User: What is the target?

Expert: It is a bacterial protein of the YlxR family, and the sequence may cover just one domain. The binder is a nanobody of 120 residues.

User: Here is the target sequence: MLENYKKIERLCIVCRKKKSKGDLIRITRTPDGLVKIDLFKKLPGRGAYICSTIDCISKLKREDSLAYALKTKINREQFAEIKRELESLLERGDVKGESL

And the starting nanobody: QVQLQESGGGLVQAGGSLRLSCAASGSGASRYPMGWYRQAPGKEREFVAGISNFGNAEYADSVKGRFTISRDNDTVYLQMNSLKPEDTAVYYCAALRYRAGGGDVEILYWGQGTQVTVSS

Backbone model:
Amino acid sequence: MLENYKKIERLCIVCRKKKSKGDLIRITRTPDGLVKIDLFKKLPGRGAYICSTIDCISKLKREDSLAYALKTKINREQFAEIKRELESLLERGDVKGESL
Amino acid sequence: QVQLQESGGGLVQAGGSLRLSCAASGSGASRYPMGWYRQAPGKEREFVAGISNFGNAEYADSVKGRFTISRDNDTVYLQMNSLKPEDTAVYYCAALRYRAGGGDVEILYWGQGTQVTVSS
């Protein structure tokens, strides 16, 4: 096996571009049915992958993108929290306010 | 910018418990995901537990069910129960951020470490 394991590719569920798994945010459906951002790459379950960009995160859809990819229903409250968490992750590089 | 100081390490018998604390000082410390890592003698530093800035916790398989990570503003805790000799290591607190344009976290700041020794 090569040290290039992070070159295993996945499609972004929004823009459909192929990227290395290491360059995509993983959202997982855990075996107990919870949908979480897998920040530390330690969560089991079915994964969906999205680019770490405002363009893809802003266009993420509850039904056609996330719920479809995870093969589970996601209610509006769960989706709103996931989307807010994704947006917060993009903002964490600097504490000085850049407008969103 | 952020300084991390671990405390709570020490010597404990197998089956015992310890609670580690990581005090973060500096601007915006509560905004970062935080993690605990450990390094046993002669081994590489390894992930133990992490907590997002939203409170979602993740654990290495070797500590699941025994360790609990939690946070309170600028302080992160690691409750370690049912300790085993294999848990002996220097434990490091780390502040993390999401790498811009990538799908992974990167470590911004390390603490100085606190020794945990579990005797049989």
């Amino acid at each position: 096996m090569l040290e290039n394991y992070k070159k295993i590719e996945r499609l972004c569920i929004v823009c459909r571009k192929k990227k290395s798994k290491g360059d995509l945010i993983r959202i997982t459906r855990t075996p107990d049915g919870l949908v979480k951002i897998d920040l530390f790459k330690k969560l089991p379950g079915r994964g969906a992958y999205i680019c770490s960009t405002i363009d893809c995160i802003s266009k993420l859809k509850r039904e056609d993108s996330l719920a479809y990819a995870l093969k589970t229903k996601i209610n509006r409250e769960q989706f709103a929290e996931i989307k807010r968490e994704l947006e917060s992750l993009l903002e964490r590089g600097d504490v000085k306010g850049e407008s969103l | 910018q952020v300084q991390l100081q671990e405390s709570g390490g020490g010597l404990v018998q197998a089956g015992g418990s310890l609670r580690l604390s990581c005090a973060a000082s500096g601007s915006g410390a509560s905004r970062y995901p935080m993690g605990w890592y450990r390094q046993a003698p002669g081994k590489e530093r390894e992930f133990v537990a992490g907590i997002s800035n939203f409170g979602n916790a993740e654990y290495a398989d070797s500590v699941k069910g025994r360790f609990t990570i939690s946070r309170d503003n600028d302080t992160v805790y690691l409750q370690m129960n049912s300790l085993k000799p294999e848990d002996t290591a220097v434990y490091y607190c780390a502040a993390l951020r999401y790498r811009a344009g990538g799908g992974d976290v990167e470590i911004l700041y390390w603490g100085q470490g606190t020794q945990v020794t579990v005797s049989s």

Where is the site?

Expert: It centers on a target loop running from Asp38 to Leu43, along with Gly22 to Ile25, Ser52 and a helical stretch around Glu85 to Leu89. Both chains are numbered sequentially, with no antibody scheme. All structures and binding effects here come from prediction, not laboratory measurement. Each candidate is compared with the parent sequence, the best design up to that point.

User: The binder's Asn56, in CDR2, grazes the target's Glu85. How does N56W change affinity?

Expert: It probably lowers it sharply. No reliable binding pose emerges, perhaps because the bulky indole ring has no room at this edge of the interface.

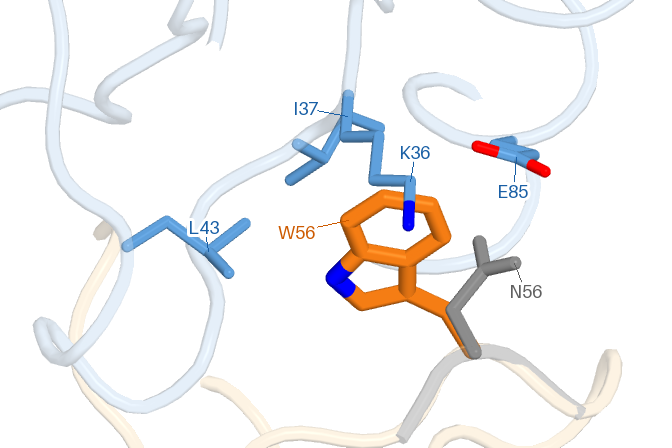
N56W overlaid on the parent's pose near target Ile37, Leu43 and Glu85, with the old side chain gray, the new one orange and target residues blue. Dashes in these pictures mark polar contacts in a single prediction; the text goes by what most predictions agree on, which may be fewer bonds.

User: Consider G50D+I51L, at CDR2 residues that only brush the target's Phe40. Does it raise, lower or preserve binding?

Expert: It is predicted to lower it greatly, leaving no convincing pose. A carboxylate beside a hydrophobic ring could be costly, but neither mutation is tested alone.

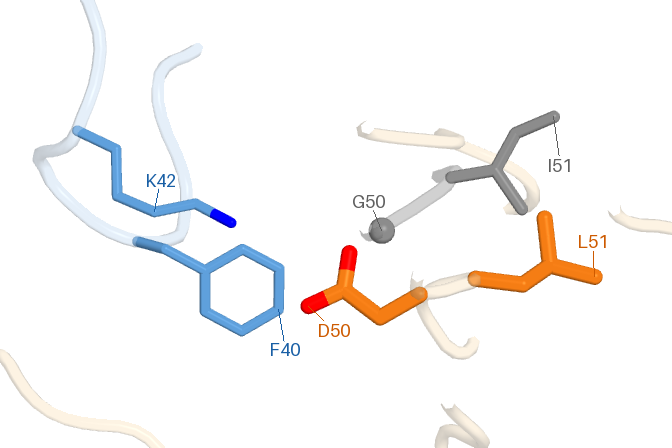
G50D+I51L with target Phe40 and Lys42.

User: The binder's Arg31, in CDR1, rests on the target's Arg92 and hydrogen bonds to it through its own backbone. Leu96, in CDR3, lies against the target's Phe40. Rate R31K+L96Y.

Expert: Very harmful, most likely. The complex becomes uncertain. Lysine keeps the charge, while tyrosine adds bulk and might crowd Phe40, though the pair cannot separate the two.

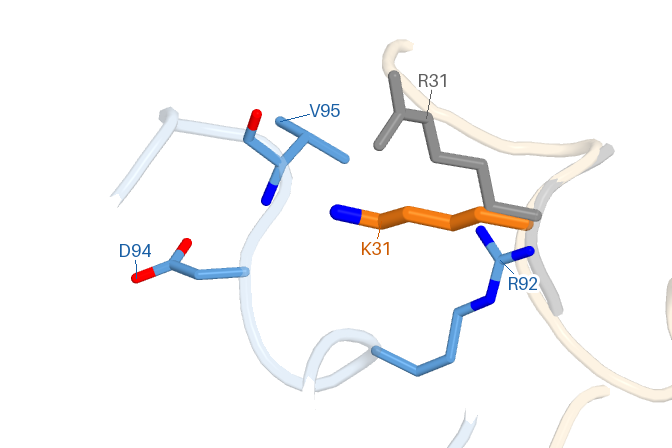
R31K overlaid on the parent's pose near target Arg92, Asp94 and Val95.

User: How does L96I, at that same contact with Phe40, change affinity?

Expert: It probably leaves it about unchanged. Isoleucine still meets Phe40, suggesting that a similarly sized aliphatic group suffices. Elsewhere, the binder's Phe54 loses its packing with target Ser88, and Tyr98 with target Ser52. The parent keeps leucine.

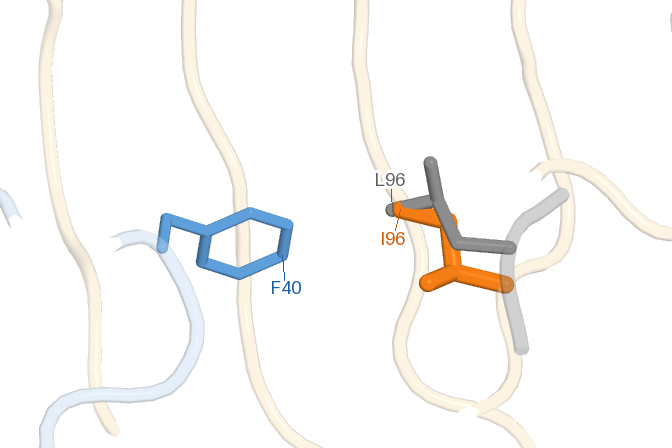
L96I with target Phe40.

User: The backbone of the binder's Gly103, in CDR3, hydrogen bonds to the target's Lys41 and to the backbone of Gly22 and Asp23. Does G103S raise, lower or preserve binding?

Expert: It lowers predicted binding drastically, and no dependable pose remains. Glycine allows close approach and unusual backbone angles, which these bonds may require.

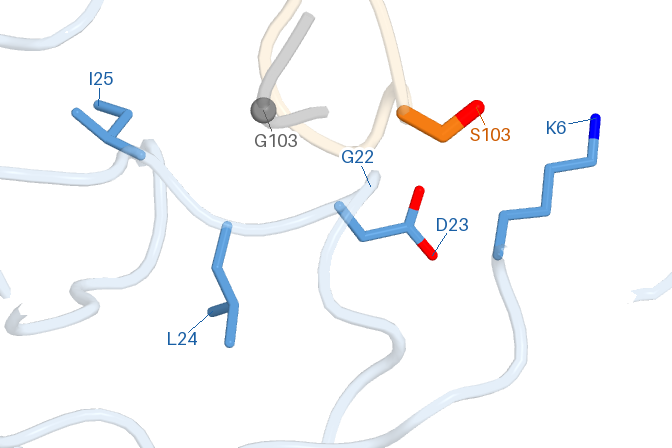
G103S overlaid on the parent's pose near target Gly22, Asp23 and Leu24.

User: The binder's Pro33, in CDR1, sits against the target's Leu39, while Gly101 in CDR3 skims its Asp23 and Ser52. Rate P33G+G101R.

Expert: Severely harmful, most likely, with no clear docking arrangement. The pair removes a hydrophobic contact and puts a long side chain into a glycine run. Either could be responsible.

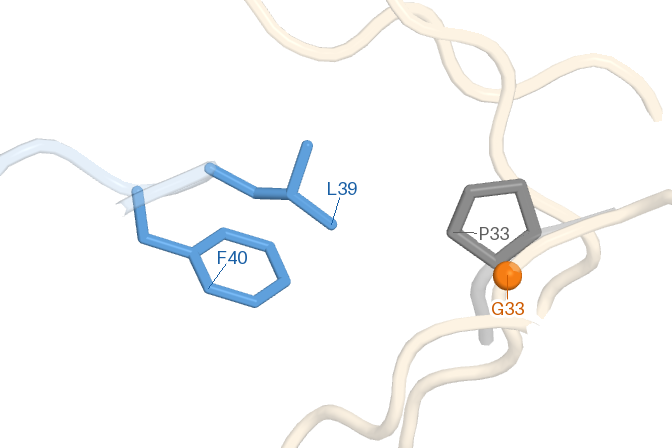
P33G with target Leu39 and Phe40.

User: How does G101L, at that glycine beside Asp23 and Ser52, change affinity?

Expert: It probably lowers it, and the pose is again uncertain. With both arginine and leucine appearing in weaker candidates, this turn may need glycine's small size or flexibility.

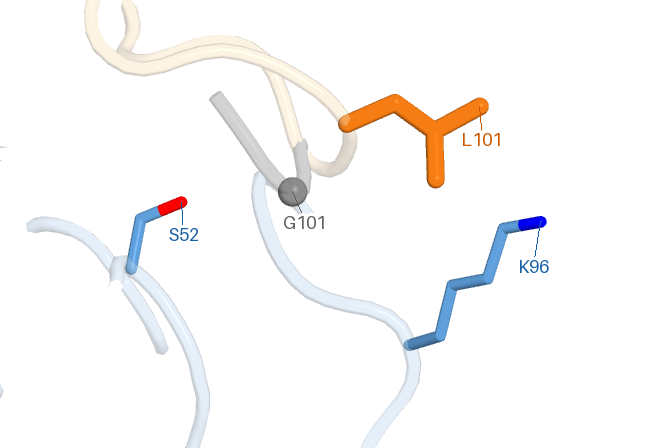
G101L with target Ser52 and Lys96.

User: Consider A100D, at a CDR3 residue with no consistent target contact. What happens to binding?

Expert: It is expected to fall steeply, with no trustworthy pose. Lost contacts cannot explain that. The new charge might repel the target's nearby Asp23 or disturb the loop.

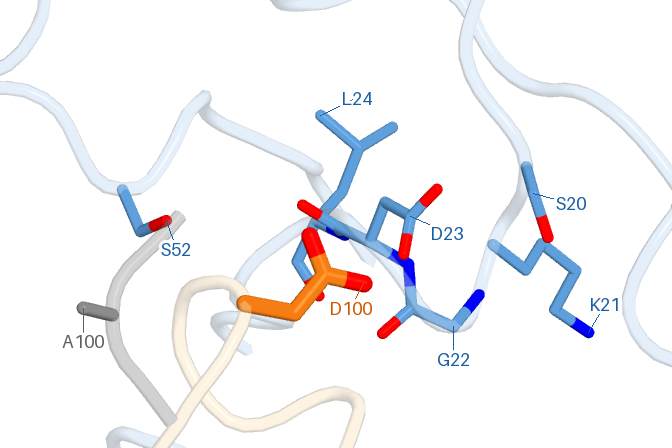
A100D overlaid on the parent's pose near target Lys21, Asp23 and Ser52.

User: The binder's Phe54, in CDR2, leans on the target's helical Glu85 and Ser88. Rate F54I.

Expert: Very harmful, most likely. No well-defined complex appears. A flat ring may cover this helix surface in a way that branched isoleucine cannot, though both are hydrophobic.

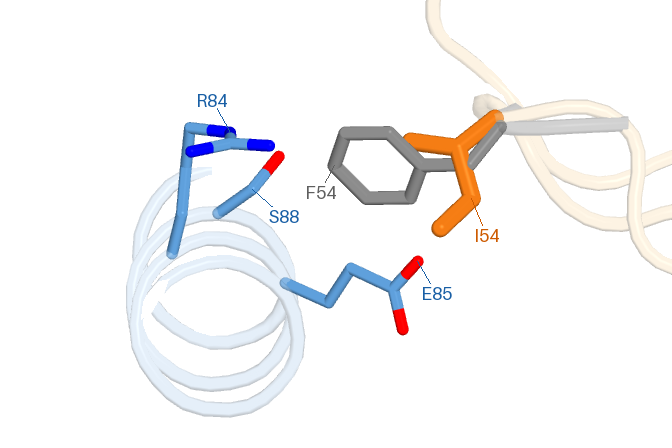
F54I overlaid on the parent's pose near target Arg84, Glu85 and Ser88.

User: The binder's Tyr32, in CDR1, makes glancing contact with the target's Arg92. How does Y32F change affinity?

Expert: It probably leaves it much the same. Phenylalanine has no lasting contact, while the binder's Arg99 gains a hydrogen bond to the backbone of target Gly22. The hydroxyl seems dispensable, but without an overall gain the parent stays.

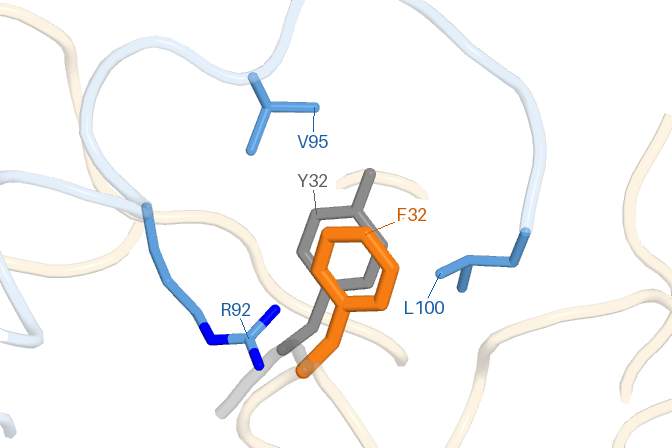
Y32F with target Arg92, Val95 and Leu100.

User: Consider R31G+Y98P. The binder's Arg31 meets the target's Arg92, and Tyr98, in CDR3, nestles against its Ile25, Ser52 and Leu89. Does binding rise, fall or hold?

Expert: It falls a long way in the prediction, and the pose is unresolved. Proline could distort CDR3, and glycine removes the side chain that rests on Arg92. Their shares are unknown.

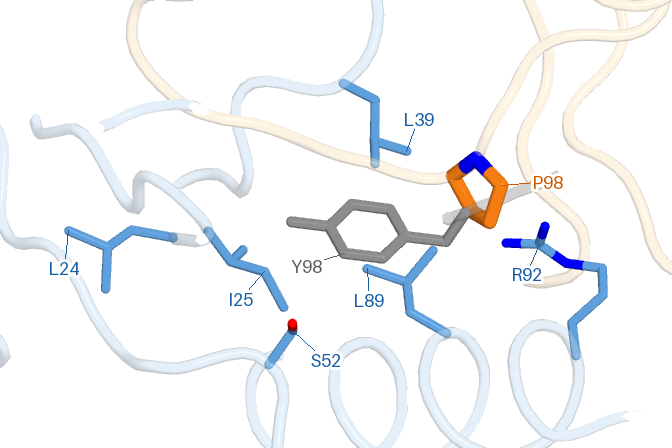
Y98P with target Ile25, Leu39, Ser52 and Leu89.

User: The binder's Glu58, in CDR2, hydrogen bonds to the target backbone at Leu39, Phe40 and Lys42. It also presses against Phe40, Lys42, Leu43 and the like-charged Asp38. Rate R31K+E58S, which also alters the contact with Arg92.

Expert: Harmful, most likely. Lys31 still rests on Arg92, though without the backbone hydrogen bond, and the binder's Tyr98 loses its packing with target Ser52. Ser58 only grazes Phe40 and Leu43, apparently too short to reach the loop's backbone. Losing those bonds plausibly outweighs any relief from charge repulsion, but E58S is not isolated.

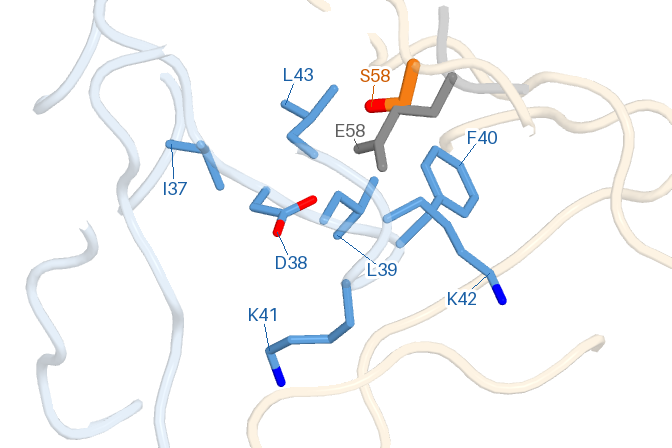
E58S with the target loop from Asp38 to Leu43.

User: The binder's own Ser52, in CDR2, lightly touches the target's Leu39 and Phe40, and Phe54 lies on the Glu85 helix. How does S52R+F54G change affinity?

Expert: It probably lowers it greatly, with no credible pose. Arginine may crowd the target loop, while glycine removes a ring that already looks important.

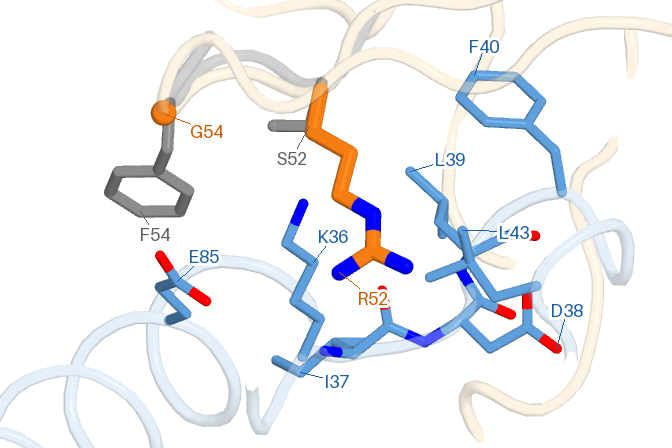
S52R+F54G overlaid on the parent's pose near target Leu39, Phe40 and Glu85.

User: Consider S52A, at the same lightly touching serine. Does it raise, lower or preserve binding?

Expert: It lowers predicted binding sharply, and the placement is uncertain. Such faint contacts do not explain this. The hydroxyl may help hold CDR2 in shape.

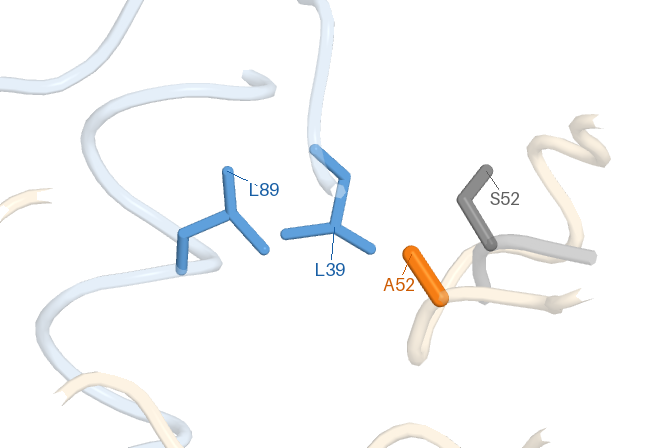
S52A with target Leu39 and Leu89.

User: The binder's Pro33 and its CDR3 residue Val105 both rest on the target's Leu39. Rate P33I+V105P.

Expert: Beneficial, most likely, and this becomes the parent sequence. Ile33 reaches both Leu39 and Phe40, Pro105 lies against Phe40, and the binder's Asp104 gains a salt bridge to target Lys41. Isoleucine may cover the hydrophobic patch better while proline steadies CDR3, but the credit belongs to the pair.

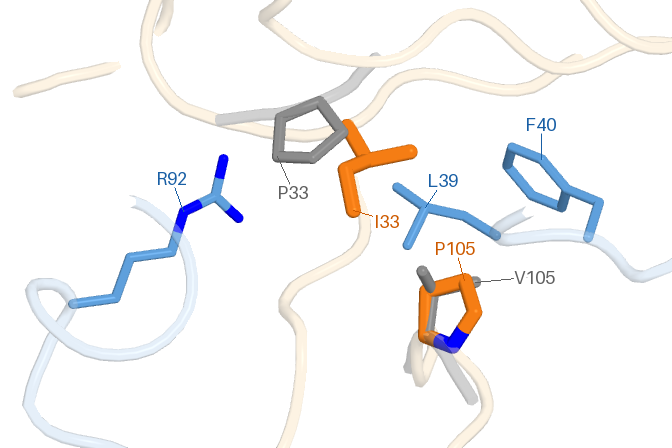
P33I+V105P with target Leu39, Phe40 and Arg92.

User: In this parent, Tyr98 contacts the target's Ile25, Leu39 and Leu89. How does Y98I change affinity?

Expert: It probably raises it, so Y98I joins the parent sequence. Ile98 only brushes those residues and target Ser52. However, the backbone of the binder's Arg99 now hydrogen bonds to that serine, and Asp104 settles against target Gly22 with a backbone-to-backbone bond. A smaller aliphatic side chain may let CDR3 seat more closely.

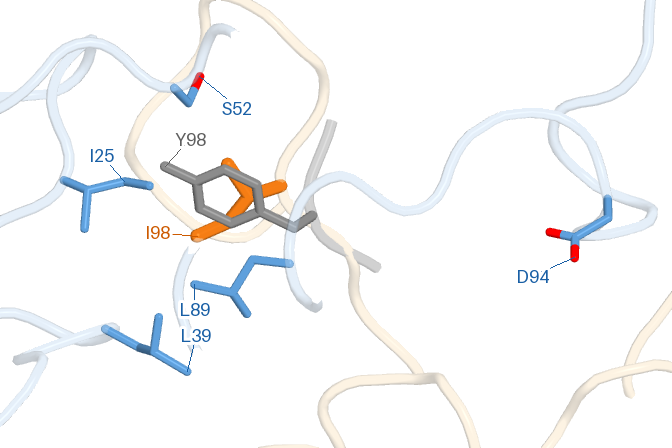
Y98I with target Ile25, Leu39, Ser52 and Leu89.

User: The binder's Asp104 now packs against and hydrogen bonds to the target's Tyr5 and Gly22, besides its salt bridge to Lys41. Does D104H raise, lower or preserve binding?

Expert: It lowers it, by prediction. Histidine keeps only faint contact with target Gly22, Leu39 and Lys41. A compact carboxylate seems better suited to the tyrosine hydroxyl and positively charged lysine.

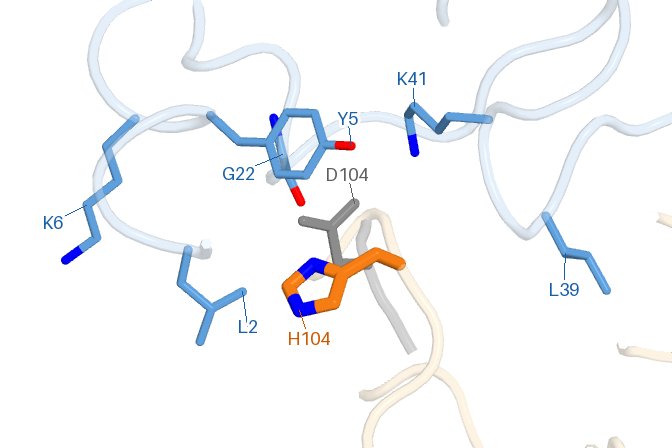
D104H with target Tyr5, Gly22, Leu39 and Lys41.

User: The binder's Tyr109, at the end of CDR3, skims the target's Lys96 and Gly97. Rate Y109F.

Expert: Neutral, most likely. Phenylalanine makes no persistent contact, so the original touch seems to add little. The parent keeps tyrosine.

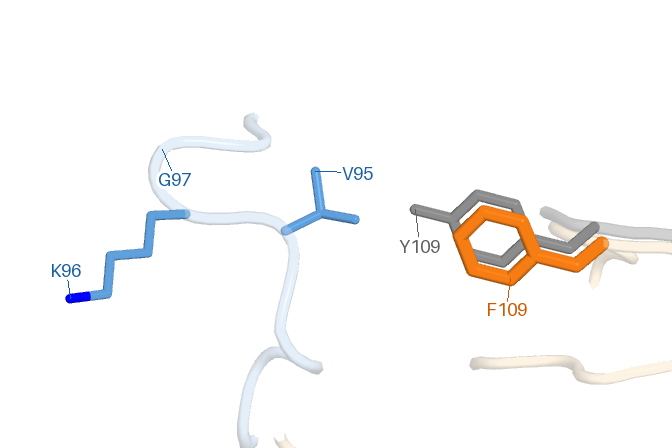
Y109F with target Val95, Lys96 and Gly97.

User: The binder's Ile33 and Pro105 both now lie against the target's Leu39 and Phe40. How does I33Y+P105I change affinity?

Expert: It probably lowers it heavily, leaving no reliable pose. Tyrosine may overfill the patch, or losing proline may loosen CDR3. The pair does not tell which.

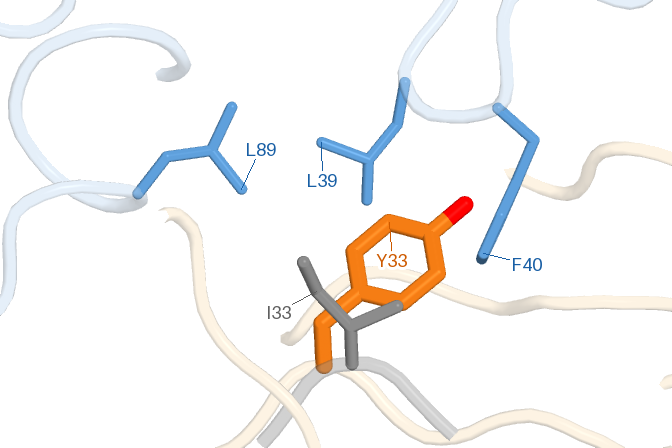
I33Y with target Leu39, Phe40 and Leu89.

User: Which design comes out best overall?

Expert: The one carrying P33I+Y98I+V105P. It is predicted to bind far better than the starting nanobody, and its interface is modelled with confidence.

Its sequence is: QVQLQESGGGLVQAGGSLRLSCAASGSGASRYIMGWYRQAPGKEREFVAGISNFGNAEYADSVKGRFTISRDNDTVYLQMNSLKPEDTAVYYCAALRIRAGGGDPEILYWGQGTQVTVSS

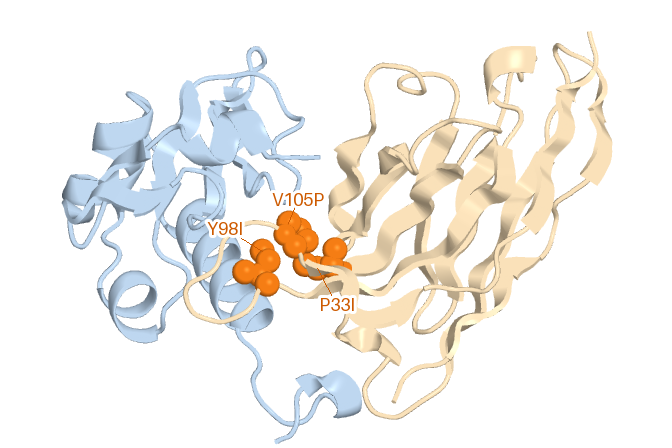
The final complex, with the target pale blue, the binder pale orange and side chains that differ from the start as orange spheres.

User: What does this target want from a binder?

Expert: The predictions favor hydrophobic cover for the target's Leu39 and Phe40. The binder's Ile33 and Pro105 meet both, and framework Phe47 adds contact with Phe40. Nearby, leucine or isoleucine serves at binder position 96, and isoleucine is preferred to tyrosine at 98.

Around that patch, they favor acidic binder residues at 58, to hydrogen bond with the target loop's backbone, and at 104, to engage target Tyr5 and Lys41. Glycines at 101 to 103 bring the CDR3 backbone up to target Ser52 and Gly22. On the helix, the binder's aromatic Phe54 rests on Glu85 and its polar Asn53 bonds to Ser88, while its Arg31 ends up in a salt bridge with target Asp94.

The predictions argue against replacing the binder's Gly101 or Gly103, placing aspartate at 100 or tryptophan at 56, and giving up Ser52, Phe54 or Asp104. The hydroxyls of its Tyr32 and Tyr109 appear optional, but light contact alone does not make a position safe to change.